User: The target is an anti-sigma factor from Enterobacterales.

Target sequence: LPLKKPLRQSRPYLGWMVAAGLAAVTVVTWYSTRTPELAPLMVLNDAQQHGQWIVSADSRRQYLSITPLRPNAVAAQNSLQLWLIPAGKAPISLGLLQRDIPTHVALRNNTLTPDAMIAISLEPEGGSPTGQPTGPVLYSGKI

Starting binder: SFDSLLPLVVFPLLYSYYKKYKAAGDSGLASRIARLMEKGSKADSKEEFESFYSDAEALHKEVQ

Predicted structure:
């Protein structure tokens, strides 16, 4: 029985390691860069009950997307601010909205409960100076 | 649902009073309104929020 090992056998092993490494990198990169799927959750209405915004959320309700249904004319000195209002609690700021494109927000430690409301108020440029609404609520909806 | 709408009216109203009395130089009343707004923002139960609304109503009546 021959005692020497052919060097040729290490070539298939090396090729498989490179292929496995590339596959692993591809999978990790794909998972690391993919965006959550968002599905419509609710509509935010104006005072006349016309839908003006769609709120979408991922399946775990940790991320929201707030999409305008119509163009909004808001003066340059003002901002639209998004609020979560849990039942029996003070409003929590979810940040400022972009006028013409979807705004993405993370809920972080906040929970979308069945009794909560989402609202959009008109605020000074840069948002509420107090951390609570200071201007009129233009749009709202109940989860 | 009306329970969720009330802070959206009360907080802007208190802020408008705060600005009014701060501009008028009534630092005592302005400070009371600021503390009331802070109390409301920190309310973490139905009872605390009801106390906030009661105080806000009393302030509203006082400044009429």
């Amino acid at each position: 029985l021959p005692l020497k090992k052919p060097l040729r056998q290490s070539r298939p092993y090396l090729g498989w390691m490179v292929a496995a490494g590339l596959a692993a990198v591809t999978v990790v990169t794909w998972y690391s860069t993919r965006t959550p799927e968002l599905a419509p959750l609710m509509v935010l209405n104006d005072a006349q009950q016309h839908g003006q915004w769609i709120v979408s959320a991922d399946s775990r309700r940790q991320y929201l997307s707030i999409t305008p249904l119509r163009p909004n004319a808001v003066a340059a000195q003002n901002s639209l601010q998004l609020w979560l209002i849990p039942a029996g609690k003070a409003p929590i700021s979810l940040g400022l909205l972009q006028r013409d494109i979807p705004t993405h927000v993370a809920l972080r430690n906040n929970t979308l409960t069945p009794d909560a409301m989402i609202a959009i108020s008109l605020e000074p440029e840069g948002g509420s100076p107090t951390g609570q609404p200071t201007g009129p609520v233009l749009y709202s909806g109940k989860i | 649902s009306f329970d969720s709408l009330l802070p959206l009216v009360v907080f802007p109203l208190l802020y408008s009073y705060y600005k009014k009395y701060k501009a008028a130089g009534d630092s005592g009343l302005a400070s009371r309104i600021a503390r009331l707004m802070e109390k409301g923002s920190k309310a973490d139960s139905k009872e605390e929020f009801e106390s906030f609304y009661s105080d806000a109503e009393a302030l509203h009546k006082e400044v009429q």

Advisor: All structures and binding effects here are computed, not measured.

User: What happens on changing the binder's proline 12 to glutamate?

Advisor: Pro12, in helix 1, rests against the target's Pro133 and Thr134. The variant comes out behind in the prediction, with no reliable binding position. A flexible, charged side chain may be a poor substitute for a compact ring against this loop.

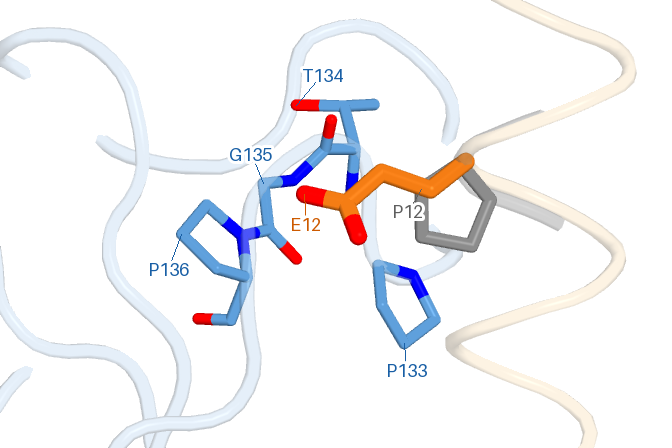
Proline 12 to glutamate is overlaid on the baseline pose, with the old side chain gray, the new one orange and target residues Pro133 to Pro136 blue. The close-ups each come from a single predicted structure, whose polar contacts are dashed; the text goes by what most predictions agree on, which may be fewer bonds.

User: And lysine 46 to threonine?

Advisor: Lys46, in helix 3, has no consistent contact with the target. Predicted binding is essentially unchanged, so the baseline keeps lysine. Threonine finds no lasting partner either, suggesting that this side chain matters little.

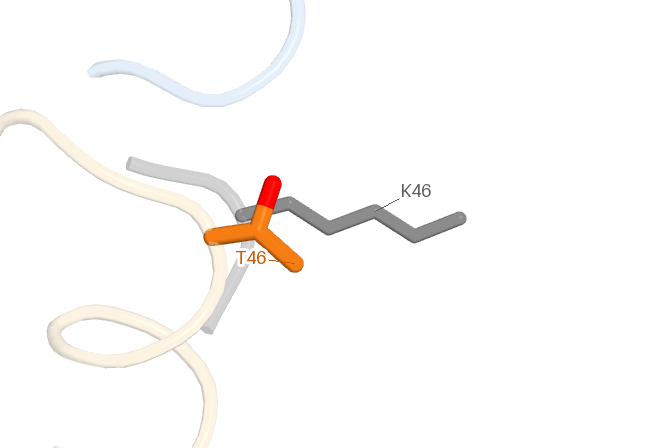
Lysine 46 to threonine is shown with no target residue close enough to draw.

User: What about phenylalanine 49 to tyrosine?

Advisor: Phe49, in helix 3, lies against the target's Gly88, Lys89 and Ala90. The edit is predicted to weaken binding, and the binder's placement becomes uncertain. The added hydroxyl may be too polar or take too much room here.

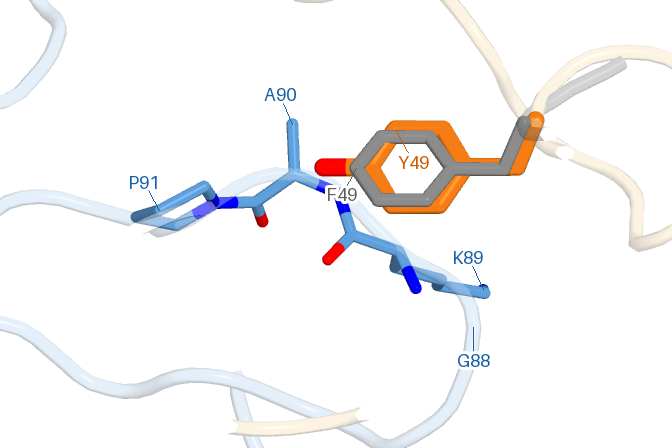
Phenylalanine 49 to tyrosine appears beside target residues Gly88 to Pro91.

User: How does serine 41 to glycine fare?

Advisor: Ser41, in helix 2, contacts the target's Gln132. This variant comes out ahead in the prediction and becomes the baseline. Gly41 only grazes target residues Ala90 and Gln132, while the binder's Ser4 loses contact with the target's Met117. The contacts don't explain the gain, though removing the side chain might ease crowding.

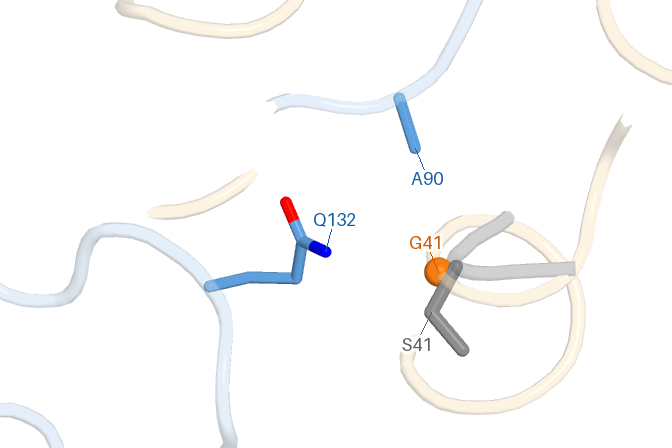
Serine 41 to glycine is shown with the target's Ala90 and Gln132.

User: With Gly41 in place, what does phenylalanine 11 to asparagine do?

Advisor: Phe11, in helix 1, touches the target's Pro91 and Gln132. Asparagine is predicted to weaken binding greatly, and no dependable complex emerges. A small polar amide probably cannot bridge these two target loops as the broad ring does.

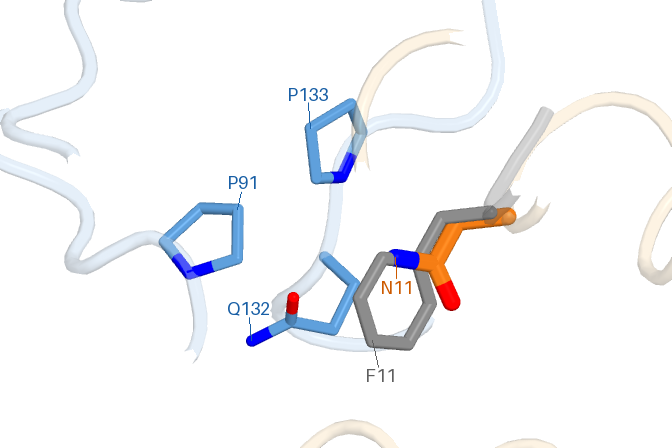
Phenylalanine 11 to asparagine is drawn with the target's Pro91, Gln132 and Pro133.

User: And leucine 8 to serine?

Advisor: Leu8, in helix 1, sits on the target's Ile85, Ala119 and Val137. The variant falls far behind in the prediction and has no well-defined placement. Serine is short and polar, so it likely leaves this hydrophobic patch uncovered.

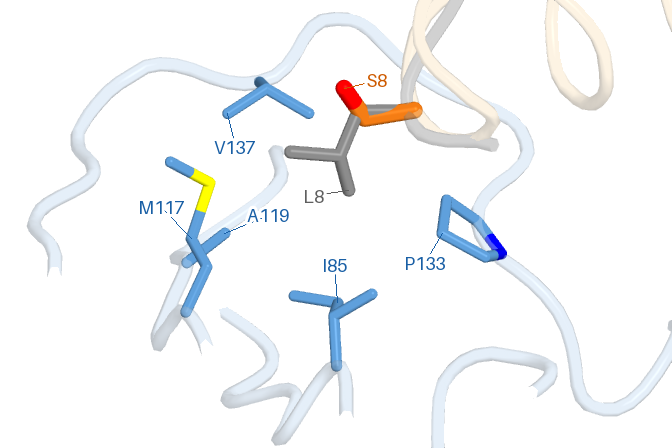
Leucine 8 to serine is overlaid on the baseline pose near the target's Ile85, Ala119 and Val137.

User: What about aspartate 44 to methionine?

Advisor: Asp44, in a binder loop, forms a salt bridge with the target's Lys89 in the starting design and just brushes it in the baseline. Predicted binding weakens sharply, with no trustworthy arrangement of the pair. Losing the negative charge near lysine may be costly even when direct contact is light.

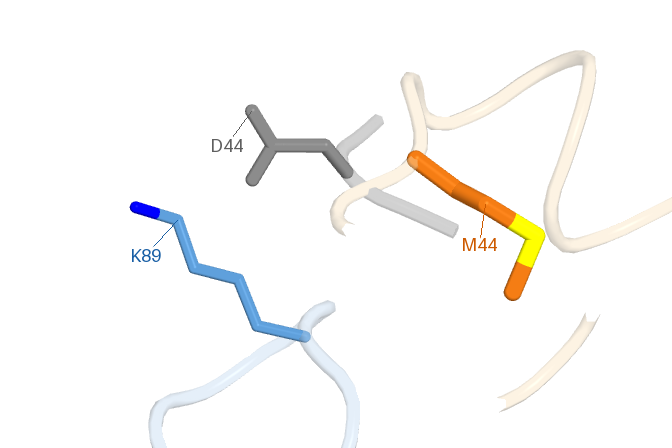
Aspartate 44 to methionine is overlaid on the baseline pose beside the target's Lys89.

User: How about phenylalanine 49 to alanine?

Advisor: Phe49 still covers the target loop from Gly88 to Ala90. Alanine comes out far behind in the prediction, leaving the docking uncertain. A lone methyl group is probably too short to reach that surface.

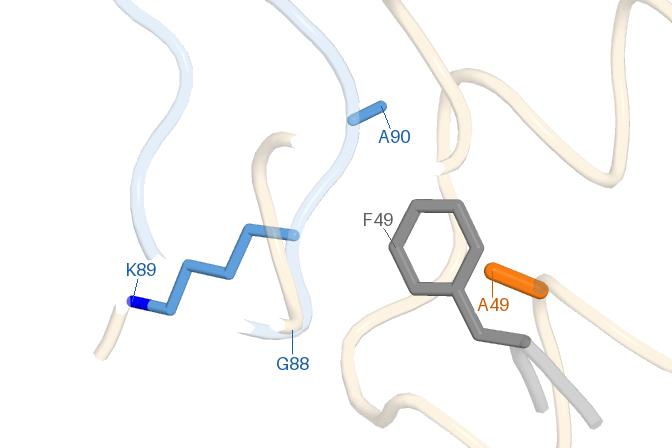
Phenylalanine 49 to alanine is overlaid on the baseline pose by the target's Gly88, Lys89 and Ala90.

User: What follows from glycine 40 to isoleucine?

Advisor: Gly40, in helix 2, makes faint contact with the target's Ala90. The edit is predicted to weaken binding severely, and the binder cannot be placed reliably. A branched side chain may disturb the binder's own packing, though the contacts leave the cause open.

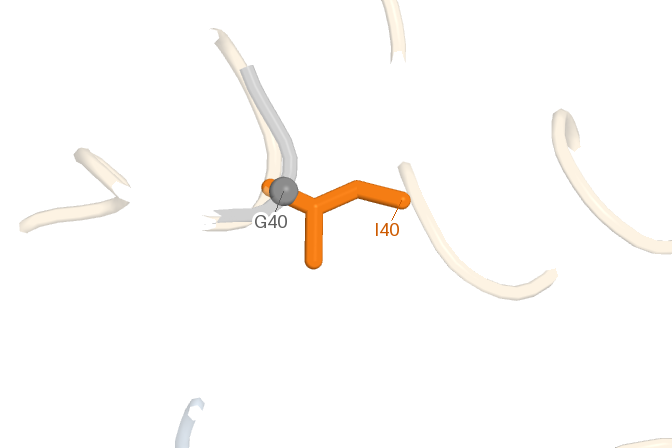
Glycine 40 to isoleucine appears with no target residue near enough to draw.

User: And proline 12 to tyrosine?

Advisor: In this baseline, Pro12 meets the target's Pro133, Thr134 and Gly135. The prediction puts tyrosine far behind, without a settled binding position. Together with the glutamate result, this suggests that proline's compact shape, or its effect on the helix backbone, suits this loop.

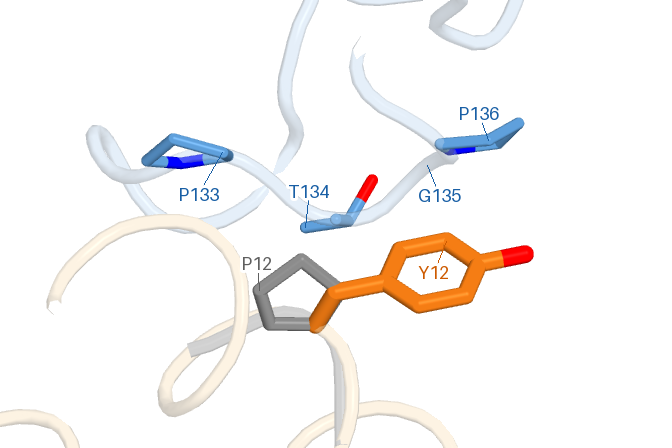
Proline 12 to tyrosine is overlaid on the baseline pose alongside target residues Pro133 to Pro136.

User: What does phenylalanine 49 to glutamate do?

Advisor: Phe49 leans on the target's Gly88, Lys89 and Ala90. Binding is predicted to be much weaker, and no convincing complex forms. Despite the nearby lysine, this spot seems to need nonpolar packing more than an opposite charge.

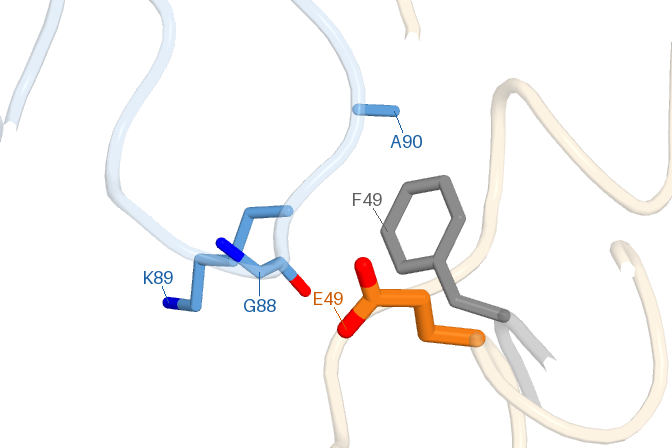
Phenylalanine 49 to glutamate is drawn beside the target's Gly88, Lys89 and Ala90.

User: How does alanine 43 to arginine fare?

Advisor: Ala43, in the binder loop before helix 3, lightly touches the target's Ala90. Arginine comes out behind in the prediction, with the binder's position in doubt. Its long, charged side chain may hinder the loop's close approach.

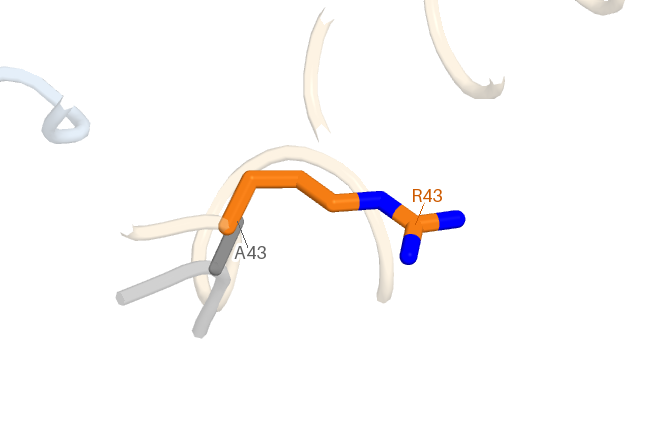
Alanine 43 to arginine is shown with no target residue within drawing range.

User: What about leucine 8 to alanine?

Advisor: Leu8 covers the target patch of Ile85, Ala119 and Val137. The edit is predicted to weaken binding greatly and yields no reliable placement. Since nonpolar alanine suffers as serine does, lost bulk is the likely shared cause.

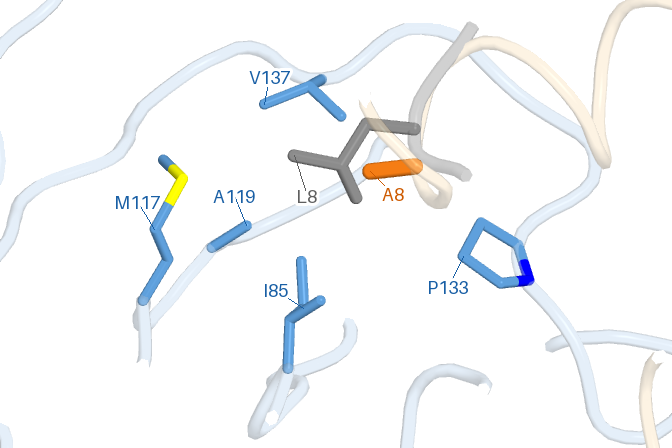
Leucine 8 to alanine appears with target residues including Ile85, Ala119 and Val137.

User: And proline 7 to tyrosine?

Advisor: Pro7, in helix 1, nestles against the target's Pro91. This variant lands far behind in the prediction, its docking unresolved. Tyrosine may be too large for that snug meeting of rings, or losing proline may reshape the helix.

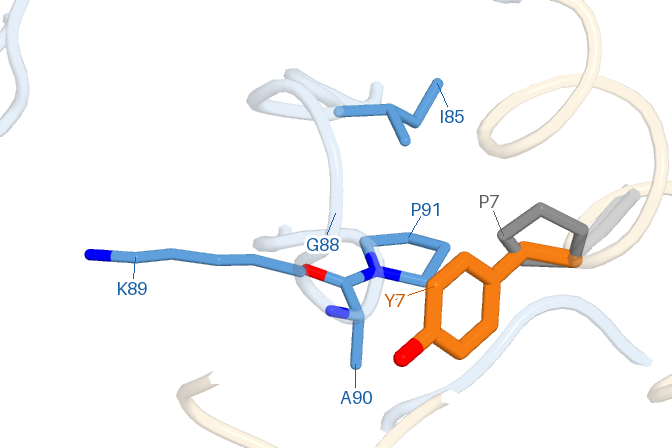
Proline 7 to tyrosine is shown near the target's Ile85 and residues Gly88 to Pro91.

User: What happens with phenylalanine 49 to methionine?

Advisor: Phe49 rests on the target's Gly88, Lys89 and Ala90. Methionine is predicted to strengthen binding and joins Gly41 in the baseline. Met49 keeps the same partners, and the binder's Ser4 regains contact with the target's Met117. A flexible, nonpolar chain may follow this loop better than a rigid ring, while offering the reach alanine lacks and avoiding glutamate's charge.

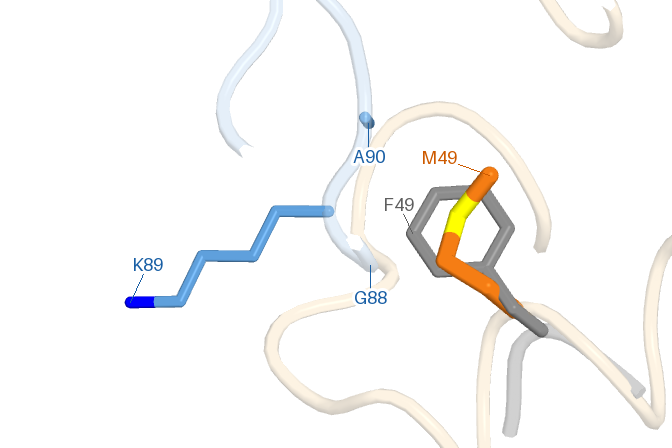
Phenylalanine 49 to methionine appears against the target's Gly88, Lys89 and Ala90.

User: How about leucine 8 to phenylalanine?

Advisor: Leu8 still contacts the target's Ile85, Ala119 and Val137. The variant comes out ahead in the prediction and becomes the baseline. Phe8 retains those partners and also reaches the target's Trp83, Pro91, Ser121 and Pro133. Elsewhere, the binder's Phe11 trades target Pro91 for Pro133, and its Met49 loses target Gly88. The larger ring probably fills this mostly hydrophobic hollow more fully, consistent with the losses for serine and alanine.

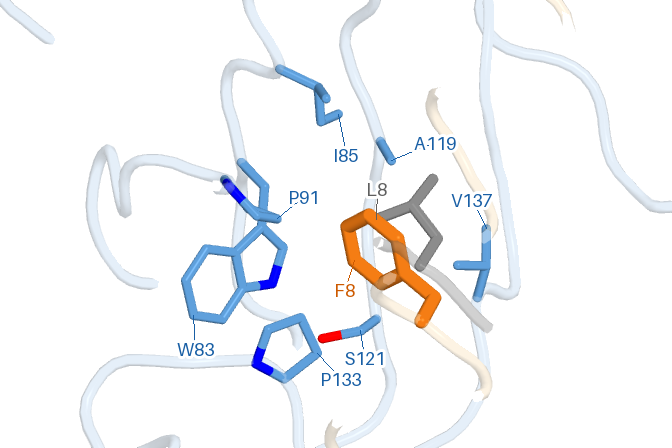
Leucine 8 to phenylalanine is drawn among the target's Trp83, Ile85, Pro91, Ala119, Ser121, Pro133 and Val137.

User: And phenylalanine 11 to tyrosine?

Advisor: Phe11 now lies against the target's Gln132 and Pro133. Tyrosine is predicted to weaken binding, so phenylalanine stays. Tyr11 touches the same residues, but the binder's Phe8 loses the target's Pro91. The hydroxyl may nudge the neighboring packing, and as with asparagine, added polarity seems unwelcome.

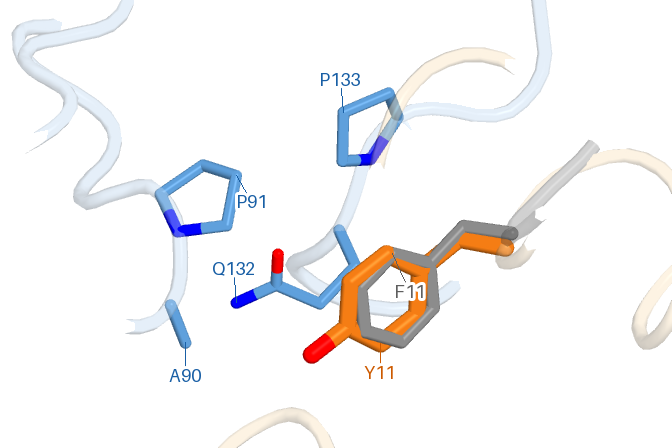
Phenylalanine 11 to tyrosine is shown with the target's Ala90, Pro91, Gln132 and Pro133.

User: Which design is best overall?

Advisor: The best combines serine 41 to glycine, phenylalanine 49 to methionine and leucine 8 to phenylalanine. It comes out far ahead of the start in the prediction, with a confidently modeled interface.

Final binder: SFDSLLPFVVFPLLYSYYKKYKAAGDSGLASRIARLMEKGGKADSKEEMESFYSDAEALHKEVQ

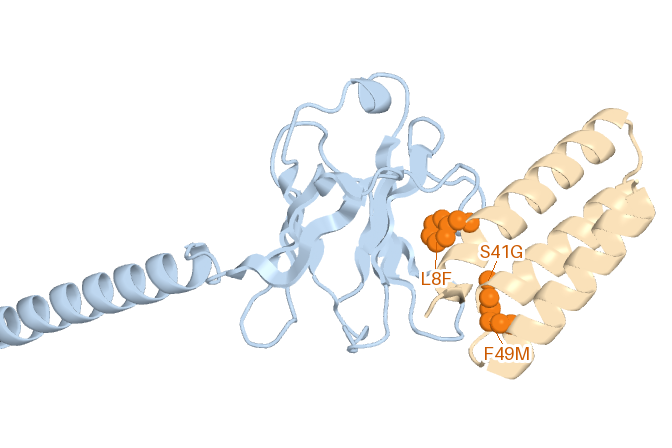
The whole final complex shows the target in pale blue and the binder in pale orange, with side chains that differ from the start as orange spheres.

User: What does this target want from a binder?

Advisor: The predictions favor a large hydrophobic side chain at binder position 8, over the target's strands around Ile85 and Ala119. Around it, they prefer compact prolines at 7 and 12 and phenylalanine at 11, all against target loops. The binder's Ser4 and Leu5 extend this face to target Met117, and its Tyr15 to target Pro129, Thr130 and Thr134, though no variant tests them.

Along the target's Gly88 to Ala90 loop, the predictions favor flexible, nonpolar methionine at binder position 49 and aspartate at 44, which forms a salt bridge with target Lys89. Small residues at 40, 41 and 43 may permit a close approach: in the final model, binder Ala43 and Lys46 make backbone hydrogen bonds with target Ala90 and Gly88, respectively.

The predictions argue against shrinking positions 8 or 49, adding polarity at 11 or 49, replacing either proline, removing the charge at 44, or adding bulk at 40 or 43.